# Shaping a minibinder for a DUF1579 protein

The surface this binder covers is a stretch of strands and neighboring loops, rich in methionine and aromatic residues and dotted with acidic ones. It belongs to a DUF1579 domain-containing protein from Jeongeupia, and the binder is an 85-residue design with three helices.

Target sequence: MKTEVLQQHRWLQQLLGDWTFECEMQGPPDQTPEKSTGTESVRALGDVWVIGDGRSTMPDGDPCTMQITLGFNADTQRFTGSWVGSMMTHMWIYDGELDVGGRILTLSSTGPDCMNPGQTRVFHDVIEIIDADHRVMRSEAQDADGKWAPLMIARYTRKR

Starting binder: MTVAEFLAQFHKIARKYKKKSRKEQKKVRKALKKAGASKEEIKKALKKVRRKYLKKMVKELEKKFGPDFFNAMMKMGSLGVVGLD

Predicted structure:
Amino acid sequence: MKTEVLQQHRWLQQLLGDWTFECEMQGPPDQTPEKSTGTESVRALGDVWVIGDGRSTMPDGDPCTMQITLGFNADTQRFTGSWVGSMMTHMWIYDGELDVGGRILTLSSTGPDCMNPGQTRVFHDVIEIIDADHRVMRSEAQDADGKWAPLMIARYTRKR
Amino acid sequence: MTVAEFLAQFHKIARKYKKKSRKEQKKVRKALKKAGASKEEIKKALKKVRRKYLKKMVKELEKKFGPDFFNAMMKMGSLGVVGLD
């Protein structure tokens, strides 16, 4: 059984490999940001999926692990995937699209809204390729007026 | 609550506990140096102070934003590194 490998699948292959990351909440420009660090190992599942296994440290010093799965559905022409973490039972389900320039992937998902407990909110996780050894993943959330506001940025550097 | 209001409250609480942690770390460092503690003993004691205030910060954030706070915040990627140094 053969699966055609599309340009969008090849785009995701840029994520393959081993990475370190630094992650921070958005904050006032006049202050030193608080940062988290971790690693992510991204492997291929066949030719049309990538799976990233991440590790970072919880605030109380305990390790946490996470997994991102990304693909592209040829029938819907949309990126698809999921994100799970060892600290939560909610699976984040992605629906995404790549920008015209082929550099920025925007993944939409809906989940628990810590800003309004008991409610849900729409989030974007935005993956931007900077070069062969650098990428960013930023998150933003939709406010009640429909505008998108930044929450955090993670800066990935490829391990050599 | 808007994203901007959330971030402002988060950073206010983080700054509060960062200041408290630094103040206690200075006291502990001075007391241990006077007592003749080794560099490793001081390092270990300061780490305990940072963890204490990190846990206090976490508890206040959970009280303010509810029990699912860390689930969403780990998705958003920042609480694990507030080292309170």

Every structure and binding change here is a computed prediction, not an experimental observation. Each trial alters the best design so far, called the parent.

## F65Y/G80A

Binder Phe65, in helix 2, grazes target Cys114 and Pro117, while Gly80, in the binder's tail loop, skims target Ser36, Thr57 and Pro59. Is F65Y/G80A likely to gain or lose affinity?

Likely neither, so the parent stays. Ala80 settles against target Cys23, but binder Leu79 leaves target Pro59, and such gains and losses may cancel.

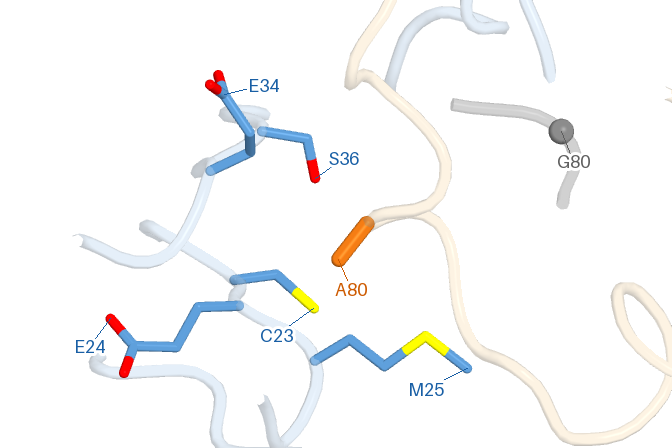
G80A near target Cys23 and Ser36, with the old binder laid onto the new pose; close-ups show old side chains gray, new ones orange and target residues blue. Dashes in these pictures mark polar contacts in a single prediction; the text follows the consensus of the predictions, so the two can differ.

## L54F/G80A

Binder Leu54, in helix 2, rests on target Pro59, which Gly80 also skims. Is L54F/G80A a poorer binder than the parent?

No, it is predicted to be equivalent, and is set aside. The larger Phe54 spreads across target Met58, Pro59 and Asp60, perhaps offsetting the hydrogen bond that binder Lys75 loses to target Tyr94.

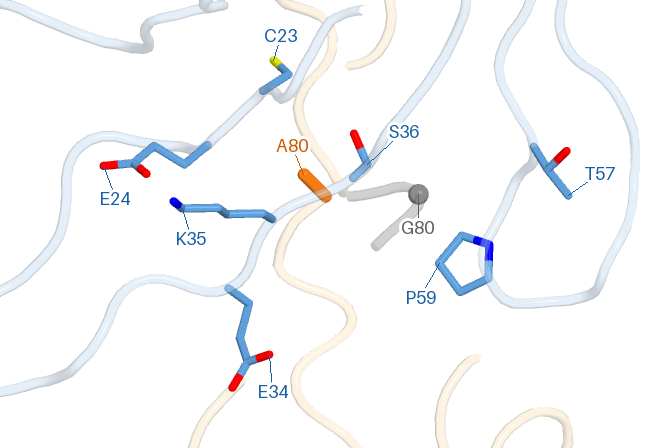
G80A near target Cys23, Ser36 and Pro59.

## F70H/M74A

In binder helix 3, Phe70 lies against target Pro59, and Met74 against target Met58 and Met87. Should we expect F70H/M74A to leave binding intact?

Yes, predicted binding is about the same, and the parent remains. His70 makes only glancing contact, but Ala74 fits against target Trp83, Met87 and Met88, suggesting that a small group suffices here.

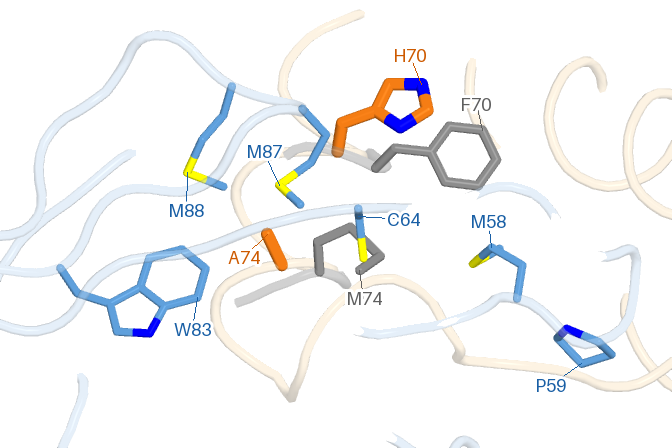
F70H/M74A beside target Pro59, Trp83, Met87 and Met88.

## V81I/V82L

In the binder's tail, Val81 meets target Lys35 and Ser36, and Val82 brushes target Glu34. If we introduce V81I/V82L, does binding go down?

No, it holds steady in the model, and neither change is kept. Ile81 shifts to target Cys23, Glu24 and Met25, while Leu82 finds no lasting partner. The tail seems to have several comparable resting places.

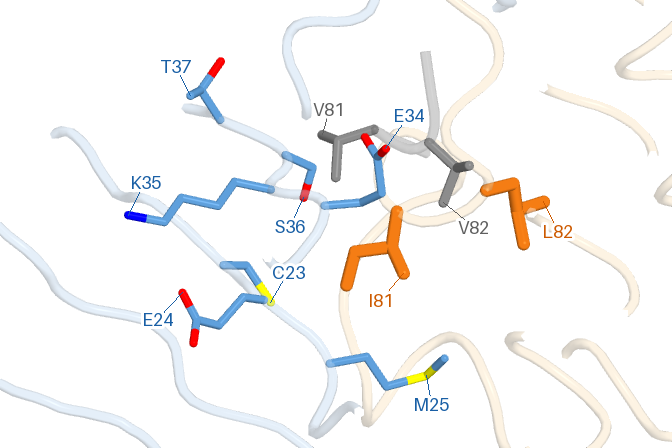
V81I/V82L near target Cys23, Met25 and Lys35.

## F6R/L7S

In binder helix 1, Phe6 covers target Cys114 and Met115, and Leu7 contacts target Gln26 and Leu151. Does F6R/L7S push affinity up or down?

Down, by prediction, so the pair is dropped. The variant has no reliable placement on the target. Swapping two greasy side chains for a charged one and a small polar one plausibly undermines this helix's packing.

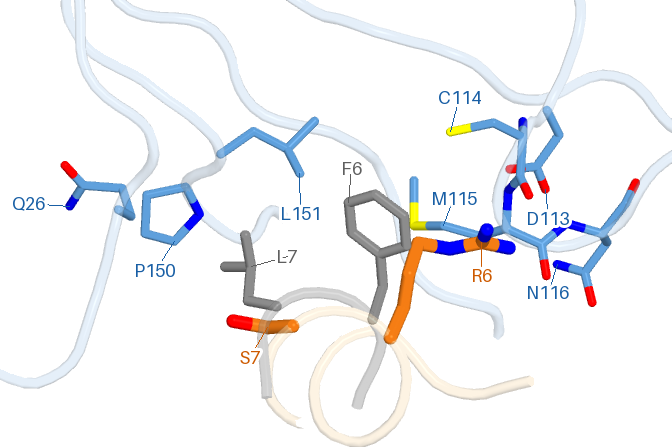
F6R/L7S, laid onto the parent's pose, by target Cys114, Met115 and Leu151.

## R15E/F69V

Binder Arg15, in helix 1, hydrogen-bonds to target Gln31, and Phe69, in helix 3, just reaches target Cys114. If R15E/F69V were the only difference, would binding remain the same?

No, it is predicted to increase, and this becomes the parent. Glu15 has no steady partner, Val69 nestles against target Cys114, and binder Arg22 gains a salt bridge to target Glu34. Closer packing or less crowded positive charge could help, but the two changes cannot be separated.

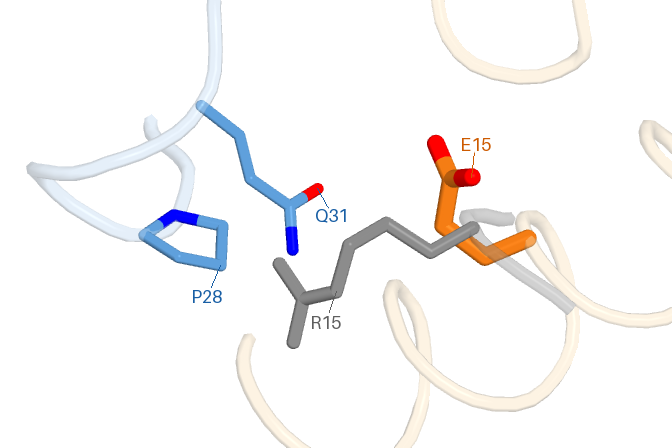
R15E near target Pro28 and Gln31.

## F10W/F65D

Binder Phe10, in helix 1, sits on target Met25, while Phe65 grazes target Cys114 and Pro117. Is F10W/F65D likely to gain or lose affinity?

Likely to lose it, so the parent stands. Trp10 still meets target Met25, Asp65 only brushes target Pro117, and binder Val3 slips off target Met115. Extra bulk at 10 or charge at 65 may disturb how the helices sit.

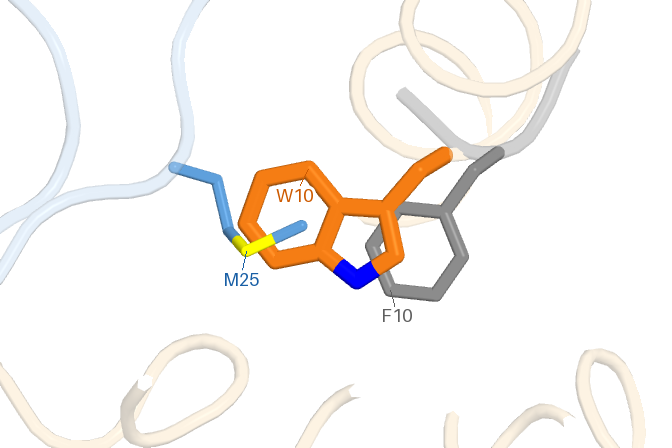
F10W beside target Met25.

## L7Y/R50H

Binder Leu7 now touches target Met25, Gln26 and Leu151, and Arg50, in helix 2, skims target Pro59. Is L7Y/R50H a poorer binder?

Yes, it is modelled as poorer and discarded. Tyr7 adds hydrogen bonds to the backbone of target Gln26 and Leu151, while His50 loses touch. Binder Arg22 and Arg51 give up salt bridges to target Glu34 and Asp60, which may outweigh the new bonds.

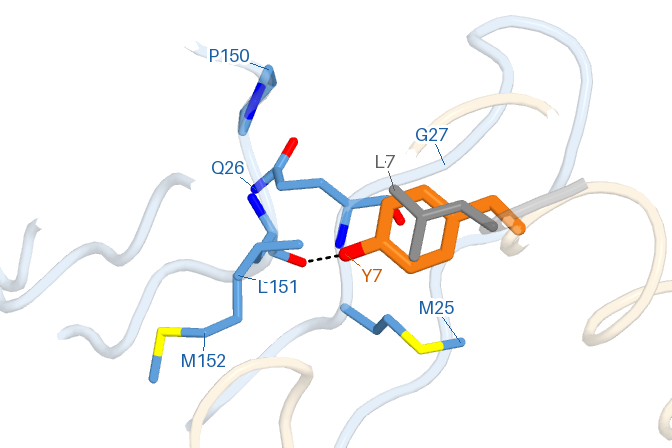
L7Y among target Met25, Gln26 and Leu151.

## L7H/K75E

Binder Leu7 has the same neighbors. Lys75, in helix 3, lies along target Trp83, Met88 and Trp92 and pairs with target Asp125. Should L7H/K75E leave binding intact, or change it?

Change it, much for the worse by prediction, and the parent stays. No dependable pose emerges. Glu75 would confront target Asp125 with a like charge, and His7 is more polar than leucine, so either could contribute.

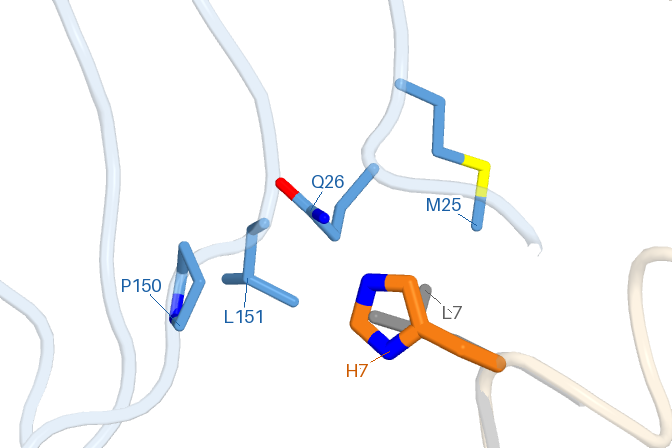
L7H, laid onto the parent's pose, near target Met25, Gln26 and Leu151.

## K18Y/L84V

Binder Lys18, in helix 1, forms a salt bridge with target Glu34, and tail residue Leu84 leans on target Pro59. With K18Y/L84V, does binding go down?

Yes, predicted binding drops, and the pair is rejected. Tyr18 touches target Glu34 but cannot balance its charge, binder Arg22 loses its bridge there too, and the shorter Val84 makes no steady contact. Any of these losses may matter.

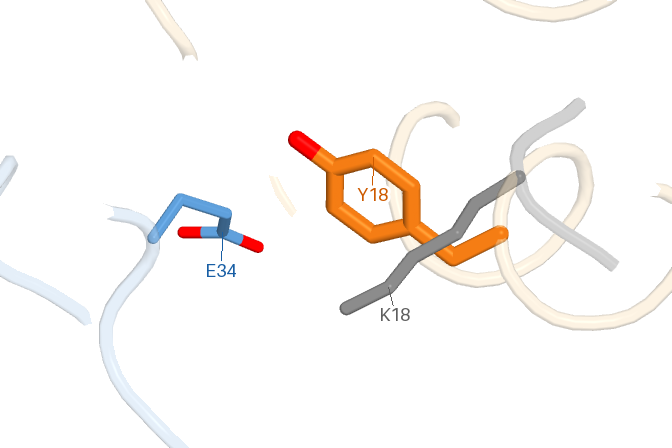
K18Y beside target Glu34.

## H11F/M76V

Binder His11, in helix 1, contacts target Pro28, and Met76, in helix 3, contacts target Leu151. Does H11F/M76V move affinity up or down?

Sharply down in the model, so the parent is retained. The binder docks differently, with Phe11 on target Pro112 and Cys114 and Val76 barely reaching target Ala144. A new exposed hydrophobic ring may favor a competing arrangement.

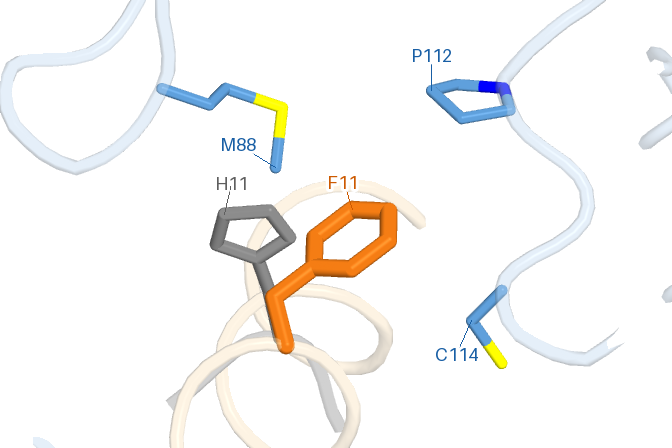
H11F by target Pro112 and Cys114, with the old binder laid onto the new pose.

## K39E/A72V

Binder Lys39, in helix 2, has no steady target contact, while Ala72, in helix 3, brushes target Met88 and Cys114. With K39E/A72V as the only difference, would binding stay the same?

No, computed binding increases, giving a new parent. Val72 fits among target Trp92, Pro112, Cys114 and Phe123. Filling this nonpolar hollow is the likeliest explanation, although Glu39, still off the interface, could contribute indirectly.

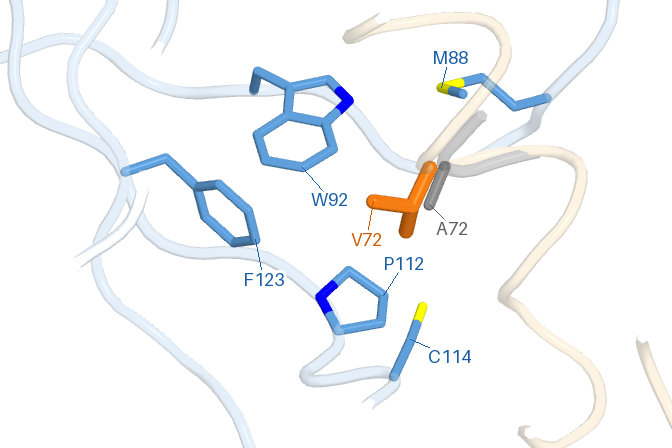
A72V among target Trp92, Pro112, Cys114 and Phe123.

## F65L/V69I

Binder Phe65 still grazes target Cys114 and Pro117, and Val69 rests on that cysteine. Is F65L/V69I likely to gain or lose affinity?

Likely to lose a great deal, so the parent stays. Both new residues keep the old partners, though binder Val3 and Leu7 leave target Met115 and Leu151, respectively, and binder Lys47 loses its bridge to target Asp62. The local contacts do not explain so large a drop.

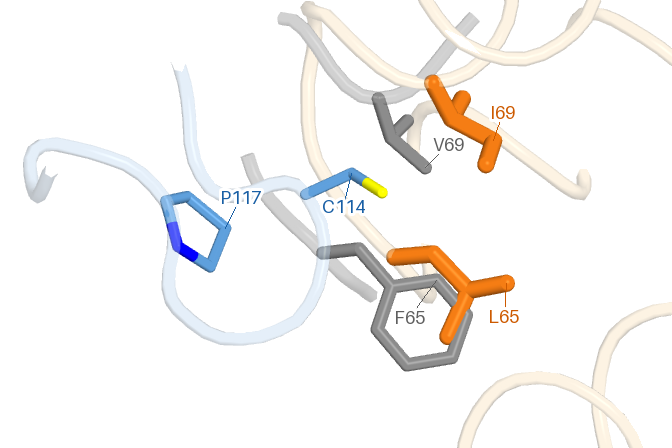
F65L/V69I near target Cys114 and Pro117.

## K75V/M76V

Binder Lys75 spans target Trp83, Met88 and Trp92 and bridges to Asp125, while binder Met76 meets target Trp92, Phe123 and Leu151. Is K75V/M76V a poorer binder?

Yes, it is predicted to be poorer and is not kept. Val75 retains only target Trp83, and Val76 shifts to target Met152. Valine lacks lysine's reach and charge, a plausible source of the loss.

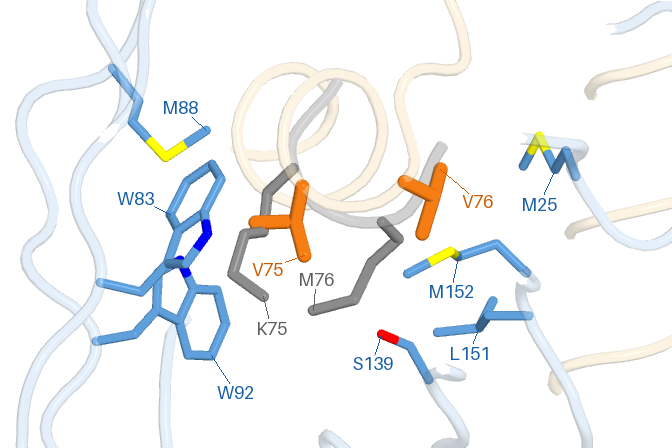
K75V/M76V near target Trp83, Trp92, Leu151 and Met152.

## G77Y/L79M

Binder Gly77, in helix 3, lightly touches target Cys23, Met25, Ser36 and Met152, and tail residue Leu79 skims target Thr57. Should we expect G77Y/L79M to alter binding?

No, modelled binding is essentially intact, and the parent remains. Tyr77 presses on target Cys23 and Met152, and Met79 on target Pro59. Binder Met74, however, leaves target Met58 and Pro59, so the added bulk may merely redistribute packing.

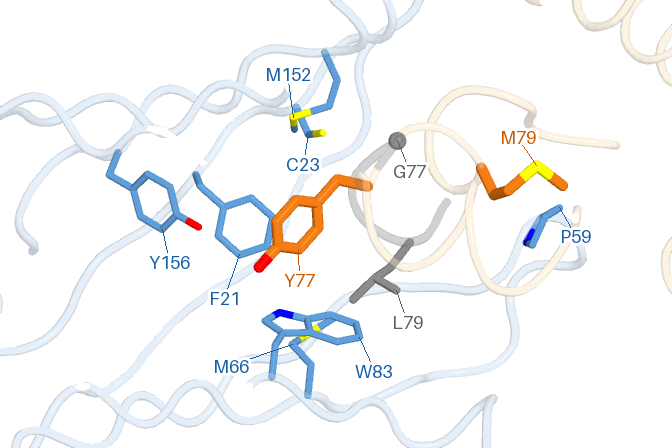
G77Y/L79M near target Cys23, Pro59 and Met152.

## N71D/M76V

In binder helix 3, Asn71 lies against target Met88, and Met76 against target Trp92, Phe123 and Leu151. If we introduce N71D/M76V, does binding go down?

No, predicted binding goes up, and both changes are kept. Asp71 stays on target Met88, Val76 holds target Phe123 and Leu151, and binder Ser78 gains target Met152. The contacts offer no clear cause. M76V also appears in two weaker variants, so its effect may depend on its company, or Asp71 may supply the gain.

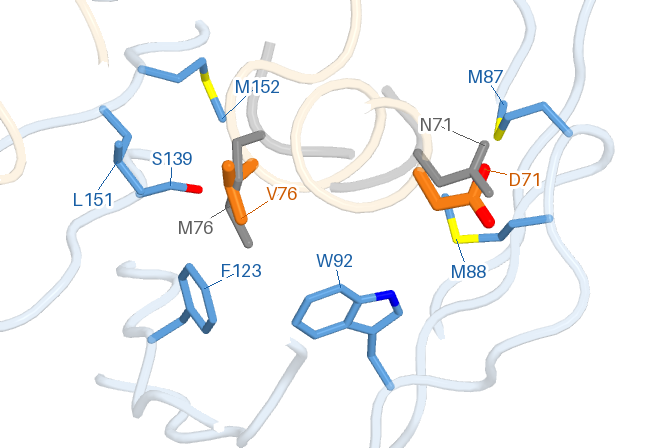
N71D/M76V near target Met88, Phe123 and Leu151.

## What this target wants

The best design carries R15E/K39E/F69V/N71D/A72V/M76V. It is predicted to bind far better than the start, with a confidently modelled interface.

Final binder: MTVAEFLAQFHKIAEKYKKKSRKEQKKVRKALKKAGASEEEIKKALKKVRRKYLKKMVKELEKKFGPDVFDVMMKVGSLGVVGLD

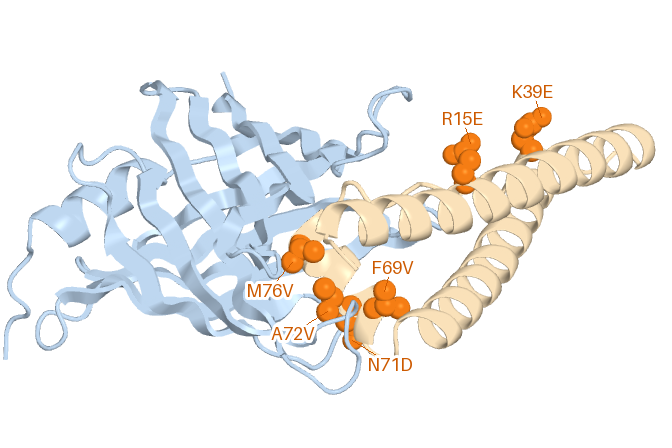
The final complex, with the target pale blue, the binder pale orange and side chains that differ from the start as orange spheres.

The predictions favor compact nonpolar side chains on binder helix 3: Val69 on target Cys114, Val72 in the hollow by target Trp92 and Phe123, and Val76 against target Leu151, though methionine also serves there. Position 75 appears to need lysine, whose chain lies along the target's tryptophans while its charged tip reaches target Asp125 and Tyr94.

On helix 1, they favor keeping hydrophobic Val3, Phe6, Leu7 and Phe10 over target Met115, Leu151 and Met25. At the rim, positive side chains suit the target's acids, with binder Lys18 facing target Glu34 and binder Lys47 and Arg51 facing target Asp62. Positions 54, 70, 74 and 77 and much of the tail tolerate the changes tried, without predicted gain.

Since every change comes paired, the cautions are provisional. The predictions disfavor polar replacements at 6 and 7, bulkier rings at 10 and 11, nonaromatic residues at 65, and losing the positive charge at 18 or 75.